Changing a minibinder against a YHS domain-containing protein

The binder covers a surface of the YHS domain-containing protein built from phenylalanines, prolines and exposed backbone, with lysines at its edge and a hydrophobic N-terminal helix alongside. All structures and effects on binding here are computed, not measured, and may be mistaken.

The target: MNMKKITMHVVALLITQISLAQVAPVDENNLAVGGYDVVAYFSGKATKGKAAVSVVHKGATYHFSSKENKAAFRKNPEAYLPQYGGYCAWGVAEKSSKFPVDPETFKVLDGKLYLFFNGPFNGSTFNSLEPWNANEAELLTKADNNWPKIR

The starting binder, 70 residues in three helices: NEEERPYTEDDQLDAYGEIYEYVMEKRRAQGLGTSKKEVYRLMDQFFELSKTAKNLREAFERLDELLASQ

Folding the sequences together gives this model.
């Protein structure tokens, strides 16, 4: 019996009102990716967008740092959206779980955007990009296999 | 019975996303903020409260008490 499945079963029984209807991590104002420009990542930089330069796409609001980036996103939004719905790639790979992400902690790999948890965790700090980089090829395969099962 | 053991750091890591989502949903239902900073604070407080819980059931009862006291 898989230890993850046992833990998840017990947790589900103990917190009986879990909602599974999540499309993408948005804040309370329906803002995606903390307002970071999803196009800008592909130029190698985590860049906060501007509220005045925005698009609503499938119910979520995206901010951009330039009109050019906004236009690129509108032409082909799927080219710039983060993998795994914008959840932590490490969390999907190792835990089959939807961890929140730090918009500053990212990787563009083979033309695809990946975001990562990097924040407070149990009185310390955990940066999930570190263990990801240590075993990237294997974890990428795991995440791709796991994501359809939990989306 | 699996839920009759102490709650551990590995349990928090294994179920982090599910617990995070539960905390957000409870706060949303109370009309409270669900910023990442606020939910991280509650996740850490939950882990601290869980350290003296006898088992998973008691740990999650303490989570519900924490959320209700907000």
């Amino acid at each position: 019996m898989n230890m993850k499945k046992i833990t998840m079963h017990v947790v589900a029984l103990l917190i009986t009102q879990i909602s599974l209807a999540q499309v993408a991590p948005v804040d309370e104002n329906n803002l995606a990716v903390g307002g970071y420009d999803v196009v800008a990542y592909f130029s190698g930089k985590a860049t906060k967008g501007k509220a005045a330069v925005s698009v609503v796409h499938k119910g979520a609001t995206y901010h951009f740092s330039s009109k050019e980036n906004k236009a690129a996103f509108r032409k082909n939004p799927e080219a710039y959206l983060p993998q795994y719905g914008g959840y932590c790639a490490w969390g999907v790979a190792e835990k089959s779980s939807k961890f929140p992400v730090d918009p500053e902690t990212f990787k563009v790999l083979d033309g695809k955007l990946y975001l990562f948890f990097n924040g407070p965790f149990n009185g310390s700090t955990f940066n999930s990009l570190e263990p990801w980089n240590a075993n990237e090829a294997e974890l990428l395969t795991k995440a791709d296999n796991n994501w359809p099962k939990i989306r | 019975n699996e839920e009759e053991r102490p709650y551990t750091e590995d349990d928090q890591l294994d179920a982090y996303g599910e617990i995070y989502e539960y905390v957000m949903e409870k706060r949303r239902a109370q009309g409270l903020g669900t910023s990442k900073k606020e939910v991280y604070r509650l996740m850490d407080q939950f882990f601290e409260l869980s350290k003296t819980a006898k088992n998973l059931r008691e740990a999650f009862e303490r989570l519900d008490e924490l959320l209700a006291s907000q």

Binder helices 1 and 2 meet the target around Phe99, Pro100, Phe117 and Phe121, while helices 1 and 3 lie against its N-terminal helix. Each step changes the parent, the best binder so far.

1. Gln12→Lys alters a helix 1 residue resting on target Phe121. With lysine in the binder, predicted affinity falls. Lys12 hydrogen-bonds to target Asn122 and binder Phe47 reaches Phe121, but binder Asp44 loses its bond to the Asn122 backbone, perhaps a poor trade in this pose.

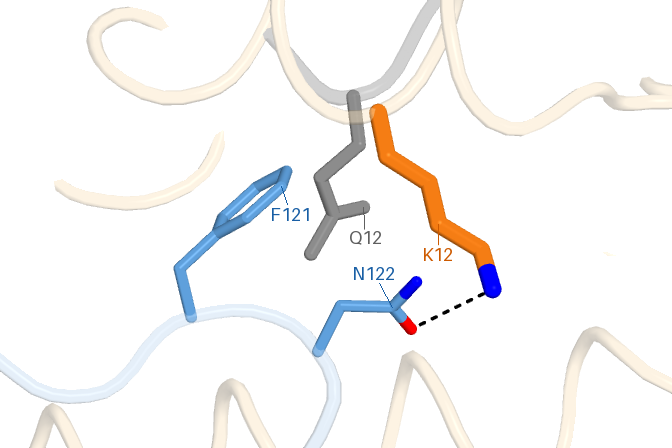
Gln12→Lys beside target Phe121 and Asn122, with the old side chain gray, the new one orange and target residues blue. Each close-up shows one of several predicted models, with close polar atoms joined by dashes; the description keeps to bonds found in a majority of the models.

2. Tyr16→Phe removes the hydroxyl from a helix 1 ring lying against target Phe99, Pro100, Phe117 and Phe121. The predicted effect is unfavorable. The ring keeps all these partners, but binder Gly17 loses its backbone hydrogen bond to target Ser97, so the cost may be indirect.

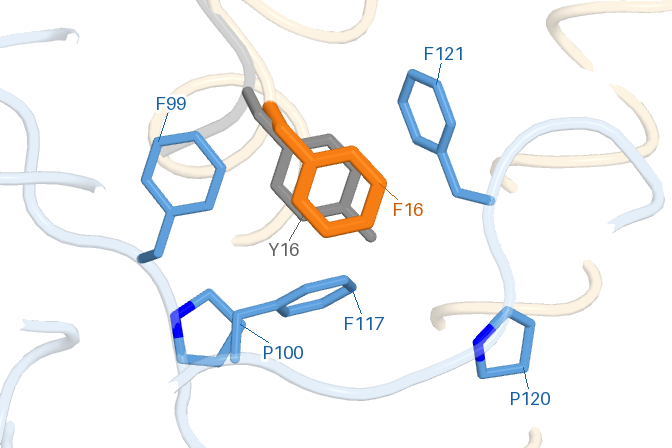
Tyr16→Phe among target Phe99, Pro100, Phe117 and Phe121.

3. Arg57→Gln and Phe60→Tyr are in helix 3, where the arginine grazes target Leu14 and the phenylalanine packs against Val11, Leu14 and Ile15. The variant should bind less tightly than the parent. Gln57 has no lasting partner, Tyr60 only brushes Met8, and the binder shifts. Binder Glu9 gains a bond to target Asn122, but Asp44 and Phe47 let go of it, which may contribute.

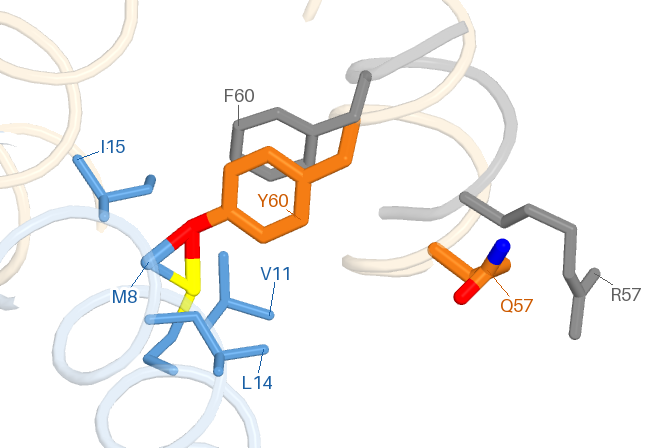
Arg57→Gln and Phe60→Tyr near target Met8, Val11, Leu14 and Ile15.

4. Glu18→Gln, Ile19→Trp and Asp44→Ser come together. Glu18 touches target Met8 and hydrogen-bonds to Ser97, Ile19 skims Val11 and Ile15, and Asp44 bonds to the Asn122 backbone. Contact with the target should weaken greatly. No reliable pose emerges, so lost hydrogen bonds cannot be separated from crowding by tryptophan.

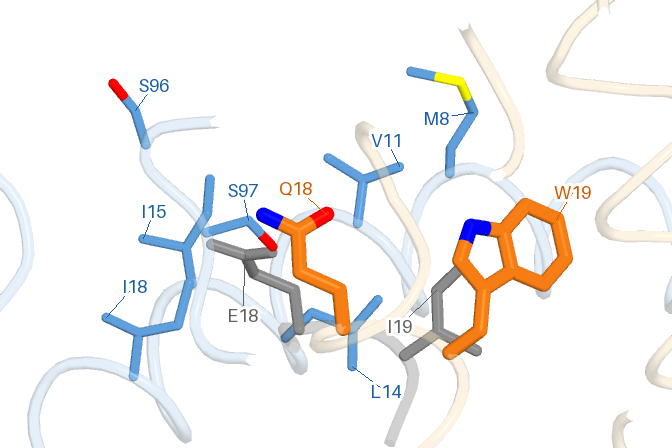
Glu18→Gln and Ile19→Trp near target Met8, Val11, Ile15 and Ser97.

5. Arg57→Leu, alone, replaces the helix 3 residue that grazes target Leu14. It likely disfavors complex formation. Leucine finds no stable contact on the hydrophobic target helix, and the loss of so faint a touch hardly explains the result.

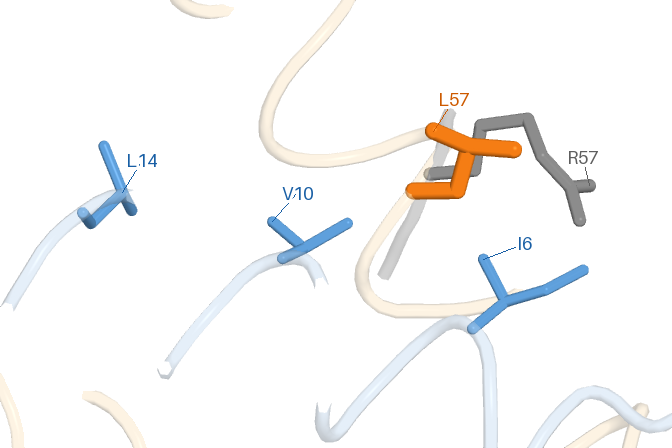
Arg57→Leu near target Ile6, Val10 and Leu14.

6. Gly17→Pro, Asp44→Glu and Phe60→Tyr span all three helices. The old residues bond to target Ser97, bond to the Asn122 backbone, and pack on the N-terminal helix, respectively. With all three changes, predicted affinity rises, and this becomes the parent. In a shifted pose, Pro17 lies against Ser97, Lys98 and Phe99, while Tyr60 leaves the target. Glu44 packs against Pro120 and Phe121 and bonds to the backbone of Phe121, Asn122 and Gly123. Its extra methylene plausibly brings the carboxylate within reach of these amides, though no change is isolated. Binder Asp10 also gains a salt bridge to target Lys95.

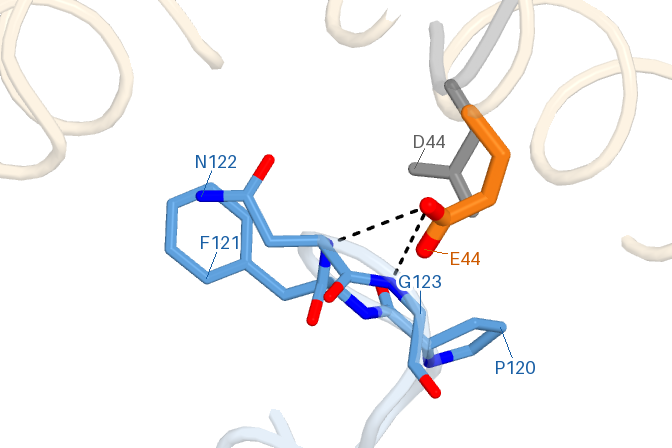
Asp44→Glu beside target Pro120, Phe121, Asn122 and Gly123.

7. Leu13→Phe enlarges a helix 1 residue touching target Phe121 and Phe126, and Lys36→Leu replaces a helix 2 residue bonded to the Val101 backbone. The prediction is strongly unfavorable. Phe13 adds Trp90, Lys95 and Phe99, and Leu36 meets Pro103, but the binder moves and its Asp10 salt bridge breaks. Leucine cannot supply lysine's hydrogen bond, and the larger ring may push helix 1 out of place.

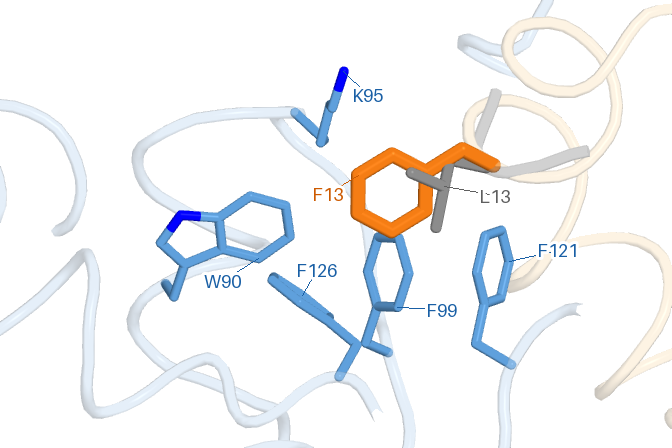
Leu13→Phe among target Trp90, Lys95, Phe99, Phe121 and Phe126, with the old binder laid onto the new pose.

8. Gln12→Lys returns, in a parent whose glutamine both touches target Phe121 and hydrogen-bonds to Asn122. The variant should bind more tightly than the parent, and replaces it. Lys12 keeps both interactions and also packs along Asn122, while binder Phe47 settles against both residues. Unlike Asp44 in step 1, Glu44 holds on to the target backbone, which may explain the reversal.

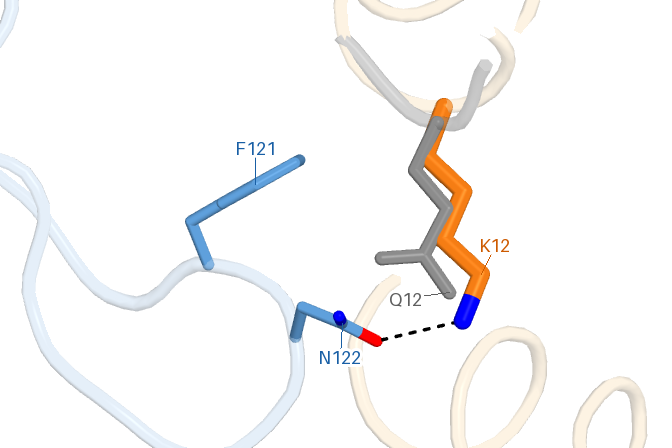
Gln12→Lys beside target Phe121 and Asn122, with the old binder laid onto the new pose.

9. Arg5→Gly, Lys12→Met and Leu13→Val alter a loop residue with no regular partner, the lysine on target Phe121 and Asn122, and the leucine on Phe121 and Phe126. Contact should weaken sharply. The complex cannot be modelled with confidence. Methionine lacks lysine's hydrogen-bond donor and valine is shorter and less suited to a helix, so either could be responsible.

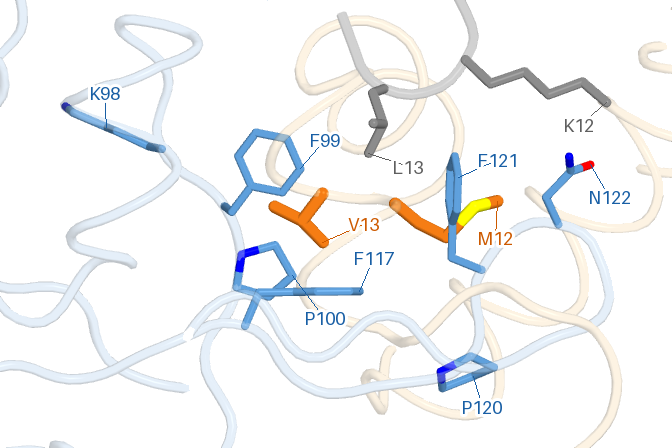
Lys12→Met and Leu13→Val near target Phe99, Phe121 and Asn122, with the variant laid onto the earlier pose.

10. Lys12→Ser shortens the side chain that lies along target Phe121 and bonds to Asn122. It likely disfavors complex formation strongly. Serine still touches Phe121, but Asn122 is lost and the binder shifts, suggesting that this position needs length as well as a polar tip.

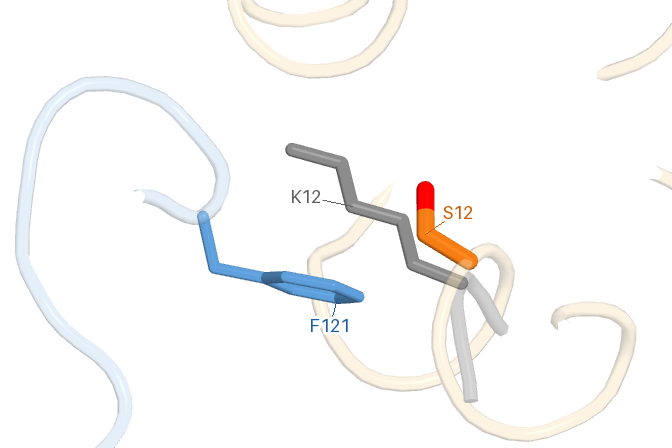
Lys12→Ser beside target Phe121, with the old binder laid onto the new pose.

11. Arg5→His and Asp11→Glu alter residues without steady contacts, while Glu44→Asn replaces the carboxylate bonded to the backbone of target Asn122 and Gly123. Predicted affinity falls steeply. The pose moves, His5 and Glu11 remain unengaged, and Asn44 retains only Pro120. The shorter, neutral side chain is the likeliest cause, though it is not tested alone.

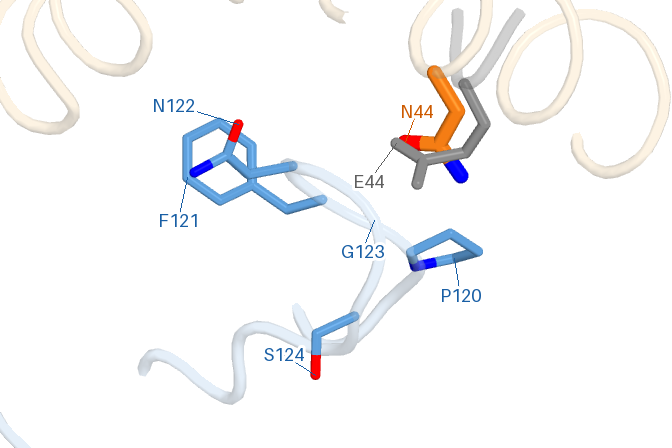
Glu44→Asn beside target Pro120, Phe121, Asn122 and Gly123.

12. Glu9→Phe and Leu13→Ile change two helix 1 residues on target Phe121, the leucine also touching Phe126. The computed effect is very unfavorable. There is no dependable pose to inspect. Isoleucine, like valine in step 9, branches near the backbone and may fit badly, but the added ring could also be at fault.

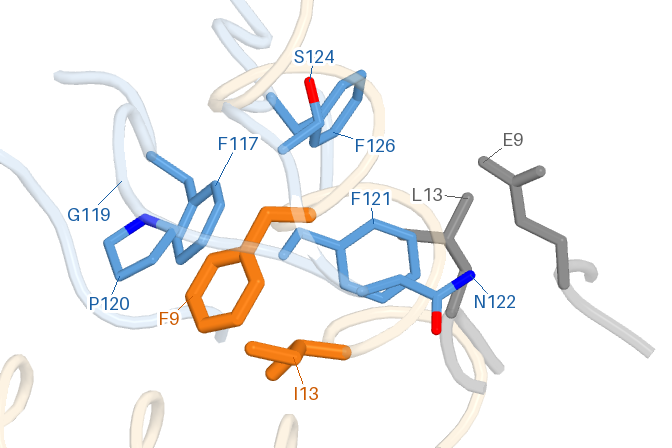
Glu9→Phe and Leu13→Ile near target Phe117, Phe121 and Phe126, with the variant laid onto the earlier pose.

13. Asn55→Arg changes an unengaged loop residue, and Leu56→Trp enlarges the helix 3 residue touching target Met3. The variant should bind far less tightly than the parent. Its placement is uncertain, and so peripheral a contact offers little explanation.

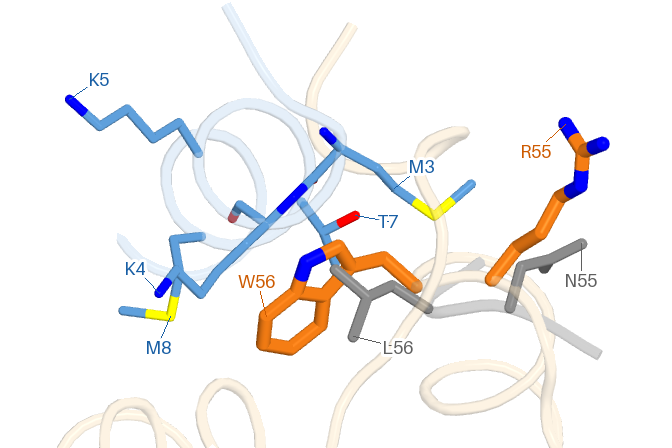
Asn55→Arg and Leu56→Trp near target Met3, Lys4 and Met8, with the variant laid onto the earlier pose.

14. Glu18→Asp shortens a helix 1 residue that now only brushes target Val11, Ile15 and Ser97. Contact should persist about unchanged, and the parent stays. Asp18 meets Met8 and binder Asp14 packs against target Lys95. Apparently either acid serves at this edge.

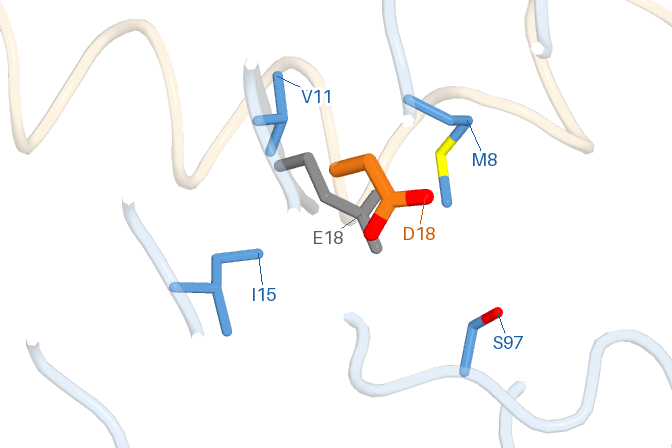
Glu18→Asp near target Met8, Val11, Ile15 and Ser97.

15. Tyr22→Phe alters a helix 1 ring on target Leu14, and Glu44→Asp trims the residue bonded to the Asn122 and Gly123 backbone. The pair likely disfavors complex formation. The binder shifts, gaining contacts along the target's N-terminal region, including Phe22 with Ile18, but Asp44 only skims Pro120 through Gly123. With the charge preserved, lost reach is a plausible cause.

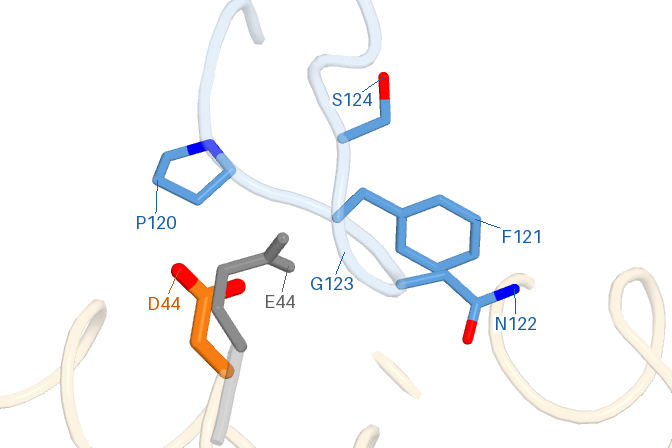
Glu44→Asp beside target Pro120, Phe121, Asn122 and Gly123.

16. Pro17→Asp and Glu18→Tyr replace the proline against target Ser97, Lys98 and Phe99 and its neighbor, which grazes Val11, Ile15 and Ser97. Predicted affinity drops sharply. No trustworthy pose results. A charge may suit the Phe99 surface poorly, although tyrosine's bulk could also matter.

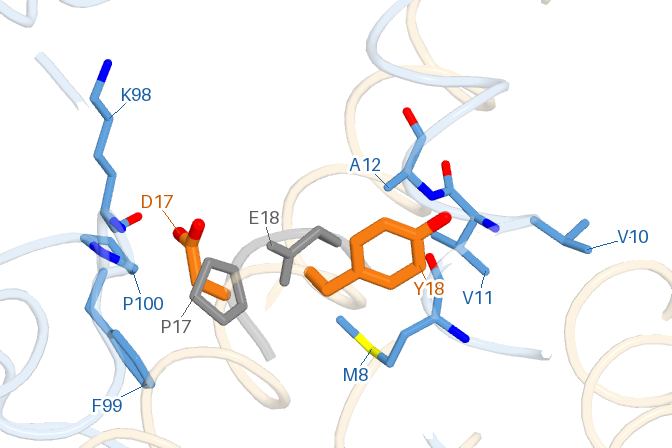
Pro17→Asp and Glu18→Tyr near target Met8, Val11, Lys98 and Phe99, with the variant laid onto the earlier pose.

17. Glu9→Ser, Pro17→Gly and Tyr22→Phe change helix 1 residues touching target Phe121, Ser97 through Phe99, and Leu14, respectively. The prediction is markedly unfavorable. The binder cannot be placed with confidence. Glycine gives up proline's packing and rigidity, but the other two changes may share the cost.

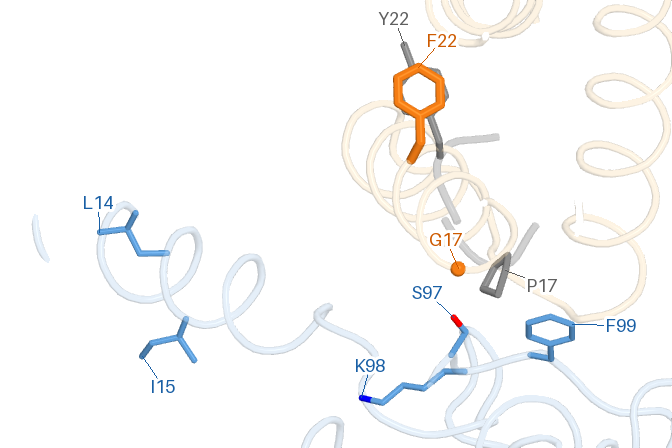
Pro17→Gly and Tyr22→Phe near target Leu14, Ser97, Lys98 and Phe99.

18. Tyr16→Phe, at the ring on target Phe99, Pro100, Phe117 and Phe121, is paired with Leu56→Lys, at the contact with Met3. The variant should bind more tightly than the parent, and is kept. Phe16 retains its partners and Lys56 leaves the target. As the pose adjusts, binder Leu13 gains Lys95 and Phe99 and binder Tyr40 regains Pro100, while Asp10 loses its salt bridge and Pro17 leaves Ser97. The Gly17 bond lost in step 2 is no longer at stake, which may help, but either change could account for the gain.

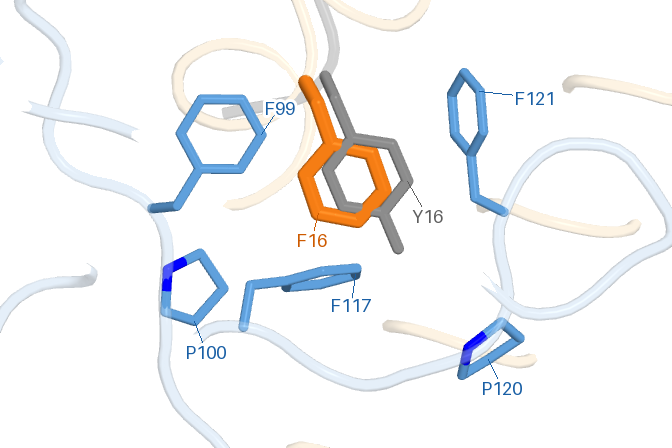
Tyr16→Phe among target Phe99, Pro100, Phe117 and Phe121.

The best design carries Lys12, Phe16, Pro17, Glu44, Lys56 and Tyr60. Its interface is modelled with confidence, and it is predicted to bind far better than the starting binder.

Its sequence: NEEERPYTEDDKLDAFPEIYEYVMEKRRAQGLGTSKKEVYRLMEQFFELSKTAKNKREAYERLDELLASQ

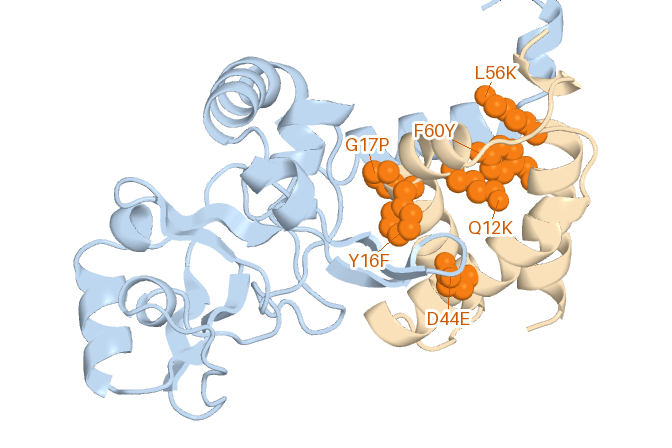
The final complex, target pale blue and binder pale orange, with side chains that differ from the start as orange spheres.

The predictions favor a binder that covers the target's aromatic patch with helices 1 and 2, with no steady hold on the N-terminal helix in the best design. Nonpolar packing comes from binder Leu13 against target Trp90, Phe99, Phe121 and Phe126, an aromatic ring at 16 against Phe99, Pro100, Phe117 and Phe121, and Pro17 against Lys98 and Phe99. Binder Tyr20, Tyr40 and Phe47 complete the cover, though they are never varied.

Around this core, the predictions favor long polar side chains: glutamate at 44 for the backbone of target Asn122 and Gly123, and, alongside that glutamate, lysine at 12 for Asn122. Binder Glu9 rests on Phe121, Lys36 bonds to the Val101 backbone, and Asp14 pairs with Lys95. The predictions discourage shortening 12 or 44, swapping Leu13 for a β-branched or larger residue, and removing Pro17, although only the case against serine at 12 rests on a single change. Extra contacts alone do not assure a predicted gain, and a change that is unfavorable in one parent can be favored in another.